# Designing a nanobody against a VOC family protein

An arginine on a helix of the target, a VOC family protein from Alphaproteobacteria, stands out at this site: the starting nanobody both packs against it and hydrogen-bonds to it. All structures and binding effects described here are predicted by computer, not measured in a laboratory.

Target sequence: MTAGLGRLILYTHRLEATAAFYSRYFGYEVHRQDGDRIVELRPPASGAVLMLHPAAKGQRQGQSLVKLVFDVKDVEAFCAAAKADGLTFGPIHKAEGYLFANAKDPSGNSISVSSRAFAQGSEKAG

Starting nanobody: EVQLVESGGGLVQAGGFLRLSCELRGSISSIGYMAWFRQAPGKEREFVAGMGIHPHYAEFVKGRFTISRDNAKSTVYLQMSSLKPEDTAIYFCARLNPAATTFKLEDFDYWGRGTQVTVSS

Predicted structure:
Amino acid sequence: MTAGLGRLILYTHRLEATAAFYSRYFGYEVHRQDGDRIVELRPPASGAVLMLHPAAKGQRQGQSLVKLVFDVKDVEAFCAAAKADGLTFGPIHKAEGYLFANAKDPSGNSISVSSRAFAQGSEKAG
Amino acid sequence: EVQLVESGGGLVQAGGFLRLSCELRGSISSIGYMAWFRQAPGKEREFVAGMGIHPHYAEFVKGRFTISRDNAKSTVYLQMSSLKPEDTAIYFCARLNPAATTFKLEDFDYWGRGTQVTVSS
């Protein structure tokens, strides 16, 4: 019996702006339920649900050592399209066989787009 | 000056189809996030569909309407199918302020004049 990572909870003081961010730039569907303080962000294809929970009054944003990484085939094209829509990523970094770039969401969470998932994943024969 | 010009409205029978177009004209470097809103007589203006990188749809139109865009023509389209009498409204095209952090009505900085869609039973 196995368990998959199904959900991530993001505590936020900026619930509406953070939901709009993931919907706008990453295609998440925003779901709300009467009597529930949580907003669910459901991915457009596969991946974990992001759950936005109101932060406690004393909880500070941007303190997590966790980064949310979004898999894209073409980092340069994604960053250009995002910039046209209002989101500027930091510099595009070149790694071994893939590119990535970093930004923050409205709650101060670290995110990146990365082509690592689409890199030539095969090692050389041997 | 920036203008949003809607076209494609008209009278159609229930179950019918219409394709609305919204062309962005003027000195602006990208079309950005563009959306369709509608307003029926006596009702508030409501979001129908929007598109930047990704399309977004109001729940009441999912499965019936499709938003798309042609960046070369600076145009956003709303393909409307399975139309119902309750879809009768003026349909407005709007552009989201690039600096906006939400999709509230006040976050849209340019609006078209609207195009009438009338669905008869």
């Amino acid at each position: 019996m196995t368990a998959g990572l199904g959900r991530l909870i993001l505590y936020t003081h900026r619930l509406e702006a953070t939901a709009a961010f993931y919907s706008r730039y990453f295609g998440y569907e925003v779901h709300r339920q009467d009597g529930d303080r949580i907003v669910e962000l459901r991915p457009p294809a596969s991946g974990a649900v992001l759950m936005l929970h109101p932060a406690a009054k004393g909880q500070r944003q941007g303190q997590s050592l966790v980064k949310l990484v979004f898999d894209v085939k073409d980092v340069e094209a994604f960053c250009a399209a995002a910039k046209a829509d209002g989101l500027t990523f930091g510099p595009i970094h070149k790694a071994e066989g893939y590119l990535f770039a970093n930004a923050k969401d409205p709650s101060g969470n670290s995110i990146s787009v990365s082509s690592r998932a689409f890199a030539q994943g095969s090692e050389k024969a041997g | 000056e920036v203008q949003l010009v809607e076209s494609g409205g008209g009278l159609v029978q229930a179950g019918g189809f219409l394709r609305l177009s919204c062309e962005l004209r003027g000195s602006i470097s990208s079309i950005g996030y563009m959306a369709w809103f509608r307003q029926a007589p006596g009702k508030e203006r409501e979001f129908v569909a929007g598109m930047g990188i990704h399309p977004h749809y109001a729940e009441f139109v999912k499965g019936r309407f499709t938003i798309s865009r042609d960046n070369a023509k600076s145009t956003v389209y709303l393909q409307m199918s399975s139309l119902k009498p309750e879809d009768t409204a003026i349909y407005f095209c709007a552009r989201l302020n690039p600096a906006a952090t939400t999709f509230k009505l006040e976050d849209f900085d340019y609006w078209g004049r609207g195009t009438q869609v009338t669905v008869s039973s």

Residues are numbered sequentially along each chain, not by an antibody scheme. The arginine, target R24, meets the binder's CDR3 loop. CDR2 lies against target Y25 and D85, and CDR1 reaches target A84. Each round mutates the binder, starting from the best design so far, called the reference.

## Round 1: H54→W

What does a larger aromatic ring do in CDR2?

Result: Predicted binding is improved, and this design becomes the reference. Like histidine, W54 hydrogen-bonds to the backbone of target Y25 and lies against Y25, F26 and G27. It also reaches target P44. Tryptophan probably helps by covering more surface while retaining a ring NH.

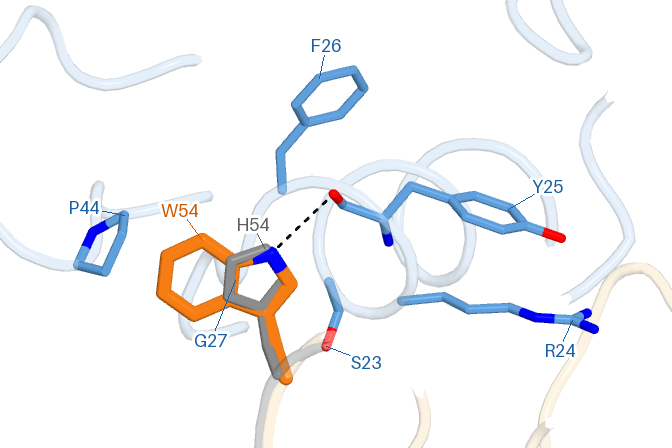
H54→W beside target Y25, F26, G27 and P44, with the old side chain gray, the new one orange and target residues blue. The close-ups each come from a single predicted structure, whose polar contacts are dashed; the text follows the consensus of the predictions, so the two can differ.

## Round 2: I31→S, W54→F, T102→G

How does the binder fare with a smaller residue in each CDR?

Result: The design ranks lower and is set aside. F54, lacking a ring NH, loses the hydrogen bond to target Y25 and no longer reaches P44. G102 gives up threonine's packing on target E16 and A17, and binder K104 loses its salt bridge to E16. Position 31 has no lasting contact either way. Backbone hydrogen bonds gained by binder Y33 and P98 evidently do not compensate, but no single mutation can be blamed.

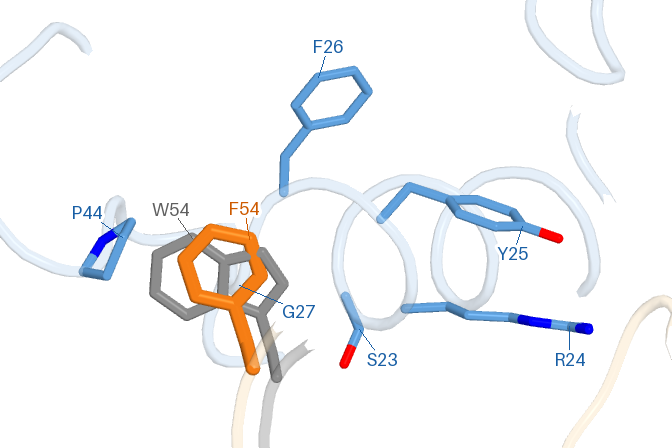
W54→F with target Y25, F26, G27 and P44.

## Round 3: G52→Y

What happens when a CDR2 glycine becomes tyrosine?

Result: Predicted binding is sharply reduced, so G52 stays. Glycine only grazes target D85, and the mutant cannot be placed reliably on the target. There may be no room for a ring, or the loop may need glycine's backbone freedom.

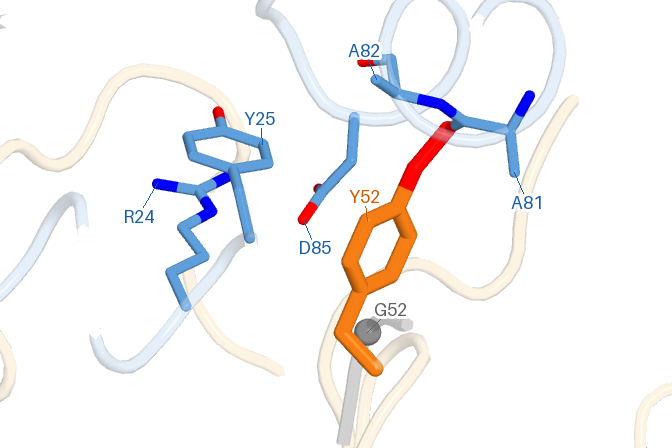
G52→Y near target R24, Y25 and D85.

## Round 4: L96→S

How does a small polar residue compare with leucine in CDR3?

Result: The modelled interaction gets much weaker, and L96 is kept. Leucine rests against target R24, whereas the serine variant has no dependable binding position. Arginine has a hydrocarbon stem and a flat head, which leucine can plausibly cover better than serine.

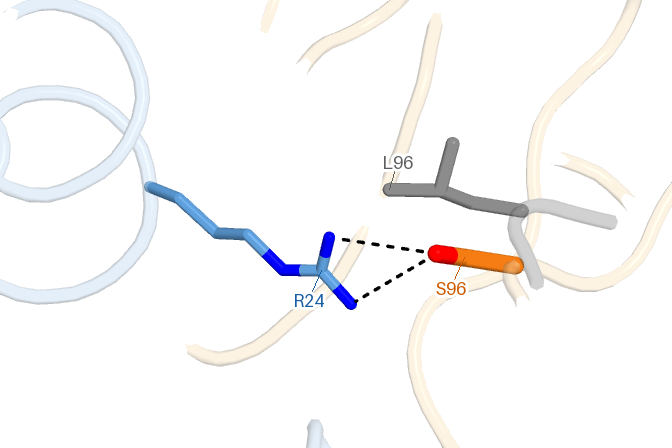
L96→S beside target R24.

## Round 5: I53→T

What follows from swapping CDR2's isoleucine for the similarly branched threonine?

Result: Predicted binding is reduced, and the reference stands. I53 packs against target Y25, A81 and A82 while its backbone hydrogen-bonds to D85. T53 keeps that bond and adds another to D85, but loses the packing. Covering this nonpolar patch appears to be worth more than the added bond.

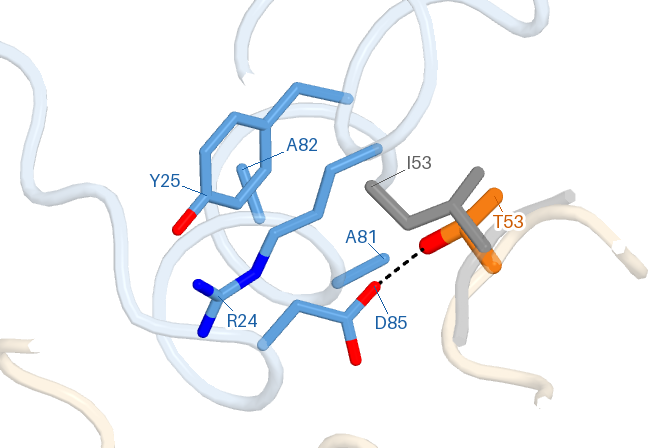
I53→T among target Y25, A81, A82 and D85.

## Round 6: W54→Y, A100→I, F103→Y

What do tyrosines in CDR2 and CDR3 do alongside a bulkier residue 100?

Result: This combination ranks far lower and is dropped. In the reference, W54 hydrogen-bonds to target Y25, the A100 backbone bonds to target R24, and F103 lies on target A20 and R24. The mutant's placement is too uncertain to show which of these is disturbed, or by which mutation.

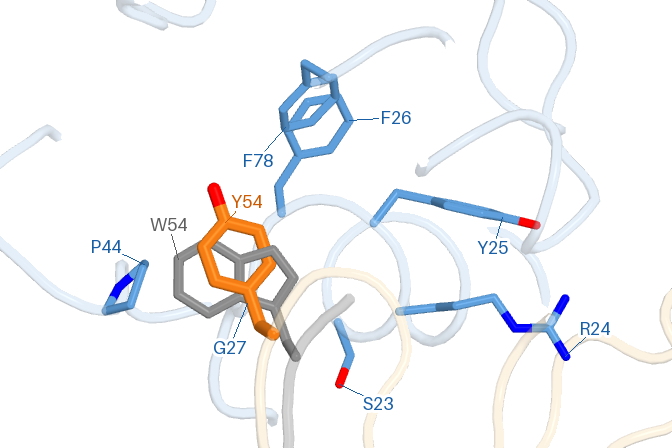
W54→Y with target Y25, F26, P44 and F78.

## Round 7: T101→E

How does an added negative charge in CDR3 affect the design?

Result: The modelled interaction gets stronger, and E101 joins the reference. Threonine only brushes target A17 and A20, while glutamate forms a salt bridge with R14 in a target loop. Its length and charge likely explain the gain, which comes even though binder T102 loses its packing on target A17.

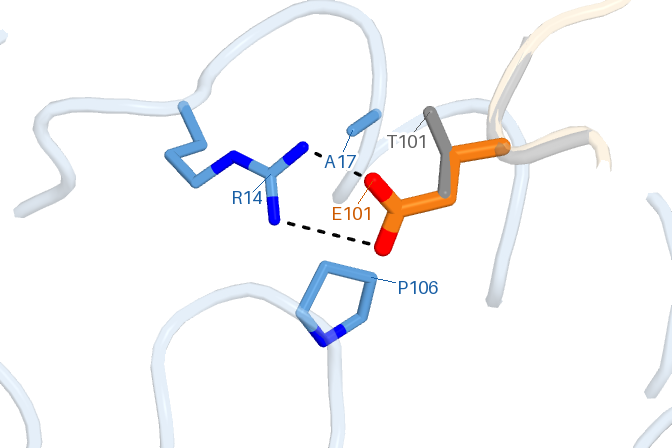
T101→E near target R14, A17 and P106.

## Round 8: N97→R

What about a positive charge elsewhere in CDR3?

Result: Predicted binding is essentially unchanged, so N97 remains. Asparagine and arginine both make only glancing contact with target R24, which suggests that neither side chain contributes much to the interface.

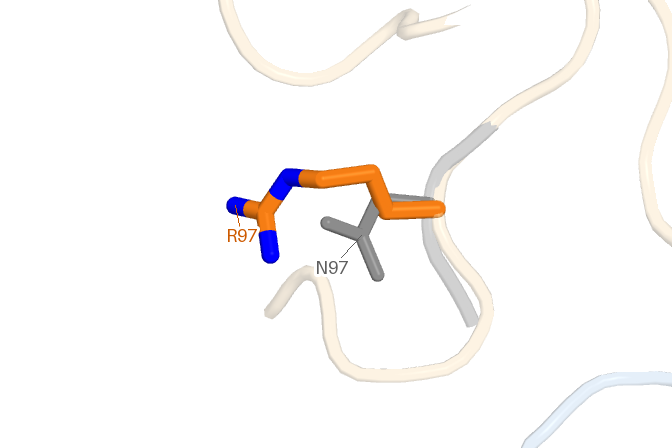
N97→R, with no target residue close enough to be drawn.

## Round 9: G32→S, N97→L, F103→N

What comes of adding a serine in CDR1 while shifting polarity within CDR3?

Result: Predicted binding falls steeply, and none of the mutations is kept. In the reference, G32 skims target A84 and D85, N97 skims R24, and F103 packs against A20 and R24. No trustworthy arrangement emerges for the mutant. Losing the F103 ring is a plausible cause, though this round does not isolate it.

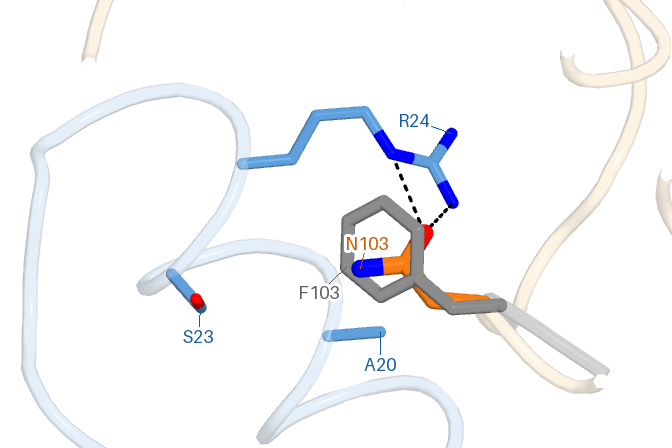
F103→N beside target A20, S23 and R24.

## Round 10: I53→M, P98→N, D107→S

How does a flexible methionine in CDR2 combine with replacing a proline and an aspartate in CDR3?

Result: The design ranks higher, and all three mutations enter the reference. M53 retains isoleucine's contacts and extends its packing to target F78 and D85. Where P98 touches the target only lightly, N98 hydrogen-bonds to the backbone of target A84 and rests on G86. Position 107 has no stable contact before or after. The new contacts at 53 and 98 could both help, but their shares cannot be separated.

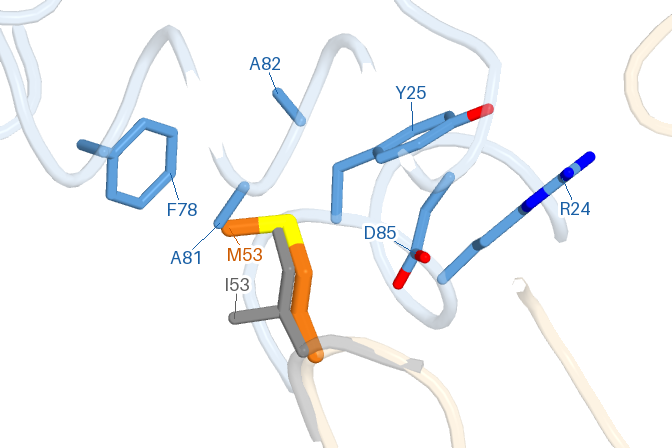
I53→M among target Y25, F78, A81, A82 and D85.

## Round 11: H56→Y

What changes when tyrosine replaces this CDR2 histidine?

Result: The modelled interaction becomes far weaker, so H56 stays. Histidine hydrogen-bonds to both the backbone and side chain of target S23, whereas tyrosine merely packs against S23 and V30. Binder L96 also loses its packing on target R24, and N98 its bond to target A84. The longer side chain seems unable to match histidine's bonding geometry and may shift the binder.

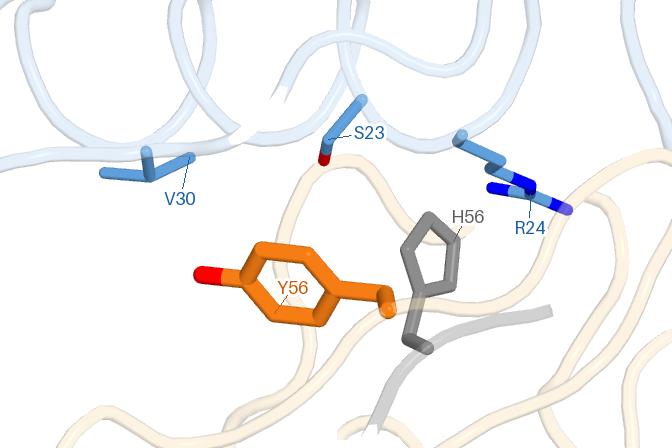
H56→Y with target S23, R24 and V30.

## Round 12: G32→S, E101→R, T102→V

What is the effect of a CDR1 serine together with a charge reversal and a valine in CDR3?

Result: Predicted binding is reduced, and the reference holds. R101 loses the salt bridge to target R14, whose charge it now shares. V102 packs on target E16 and A17, as threonine does in the current reference. S32 gains a hydrogen bond to target D85, but D85 loses its packing with binder M53 and a salt bridge with binder framework residue R69. Binder S30 also loses its bond to target A84. Either the charge reversal or the rearrangement around D85 could be responsible.

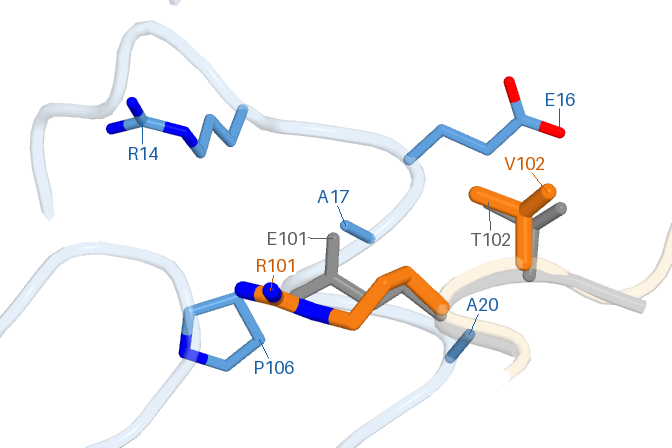
T102→V and E101→R near target R14, E16, A17 and A20.

## Round 13: L96→D

How does aspartate perform in place of this CDR3 leucine?

Result: The mutant ranks far lower and is discarded. D96 trades packing on target R24 for a salt bridge with it. Binder Y33 and H56 gain some packing, but N98 loses its contacts with target A84 and G86, and M53 its packing on D85. Together with the serine variant, this suggests that position 96 needs nonpolar bulk, even beside a positive charge.

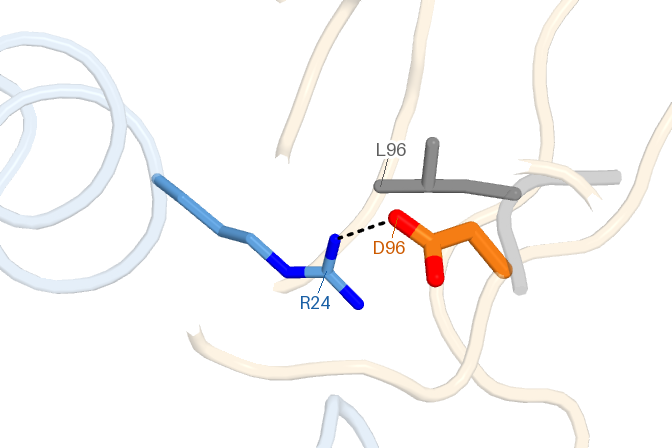
L96→D beside target R24.

## Round 14: G32→L, Y33→E, G52→E

What happens with a leucine in CDR1 and glutamates in CDR1 and CDR2?

Result: Predicted binding is greatly reduced, and the mutations are left behind. The original residues all lie in faint contact with target D85, and the mutant has no reliable fit. Crowding at the glycines or repulsion between the glutamates and D85 may contribute.

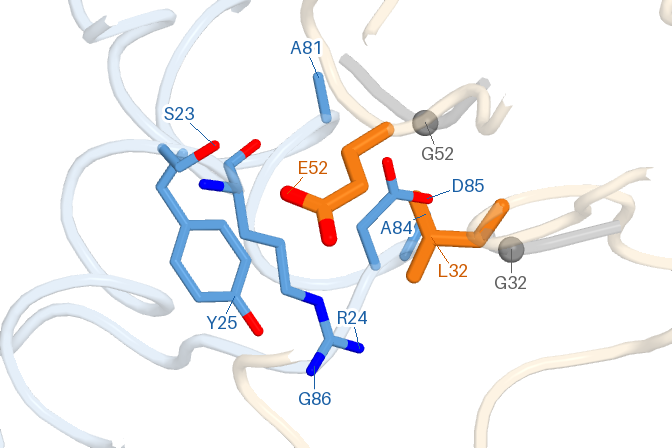
G32→L and G52→E, with the variant laid onto the earlier design's pose, near target R24, Y25, A84 and D85.

## Round 15: G52→K

What does a lysine do at this CDR2 position?

Result: The modelled interaction weakens greatly, so G52 is retained. Although lysine could in principle pair with target D85, which glycine just touches, no convincing complex emerges. Tyrosine and the glutamate-containing variant fare similarly, pointing to limited space or loop shape more than charge.

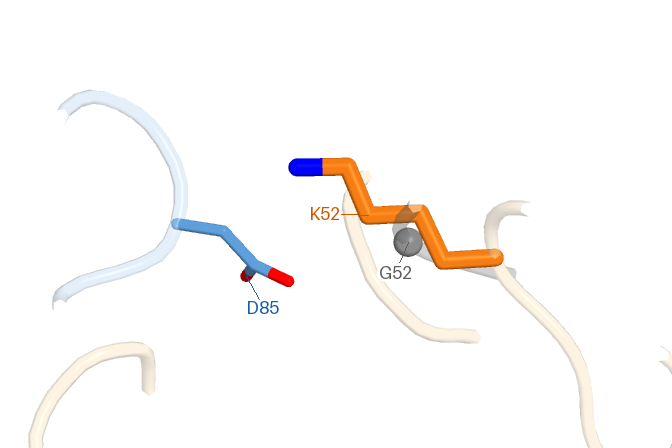
G52→K beside target D85.

## Round 16: F103→S

What follows when serine replaces this CDR3 phenylalanine?

Result: The design ranks much lower, and F103 stays. The ring lies on target A20 and R24, while serine makes no sustained contact. Binder N98 also loses its bond to target A84, E101 its salt bridge to R14, and T102 its packing on E16. The ring probably helps seat the rest of CDR3.

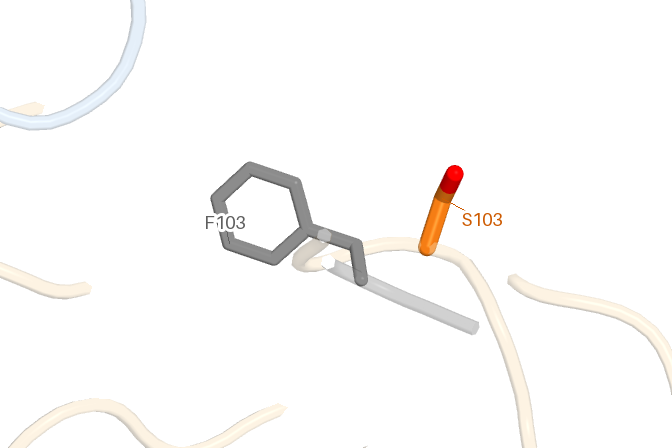
F103→S, with the old binder laid onto the new pose and no target residue close enough to be drawn.

## The final design

The best design is the reference from round 10, carrying I53→M, H54→W, P98→N, T101→E and D107→S. It ranks far higher than the starting nanobody, and its interface is predicted with confidence.

Final nanobody: EVQLVESGGGLVQAGGFLRLSCELRGSISSIGYMAWFRQAPGKEREFVAGMGMWPHYAEFVKGRFTISRDNAKSTVYLQMSSLKPEDTAIYFCARLNNAAETFKLESFDYWGRGTQVTVSS

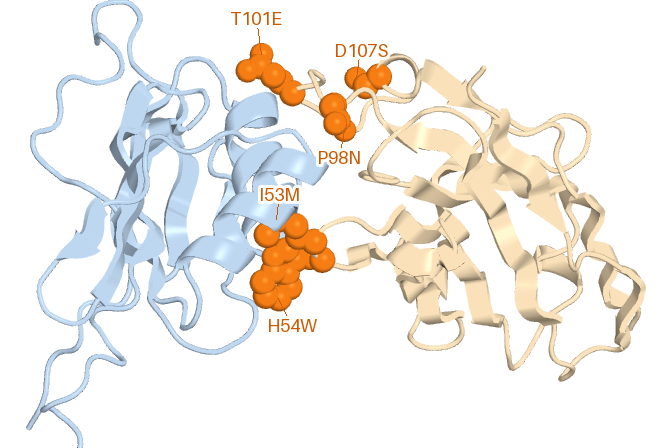
The whole final complex, with the target pale blue, the binder pale orange and side chains that differ from the start as orange spheres.

## What this target wants from a binder

In CDR3, the predictions favor nonpolar cover for target R24, supplied by binder L96 and F103. Complementary charges lie nearby, with binder E101 paired to target R14 and binder K104 to target E16.

In CDR2, they favor a hydrophobic residue at 53 against target Y25, A81 and A82, tryptophan at 54 for its reach and hydrogen bond, and histidine at 56 to bond with target S23. Binder S30, R69 and N98 complete the interface around target A84 to G86, although M53 and N98 are supported only as part of a combined change.

The predictions argue against small polar residues at 53, 96 or 103, tyrosine at 56, and large side chains in place of G52. A new hydrogen bond or salt bridge appears to be a poor trade here when it costs existing nonpolar packing.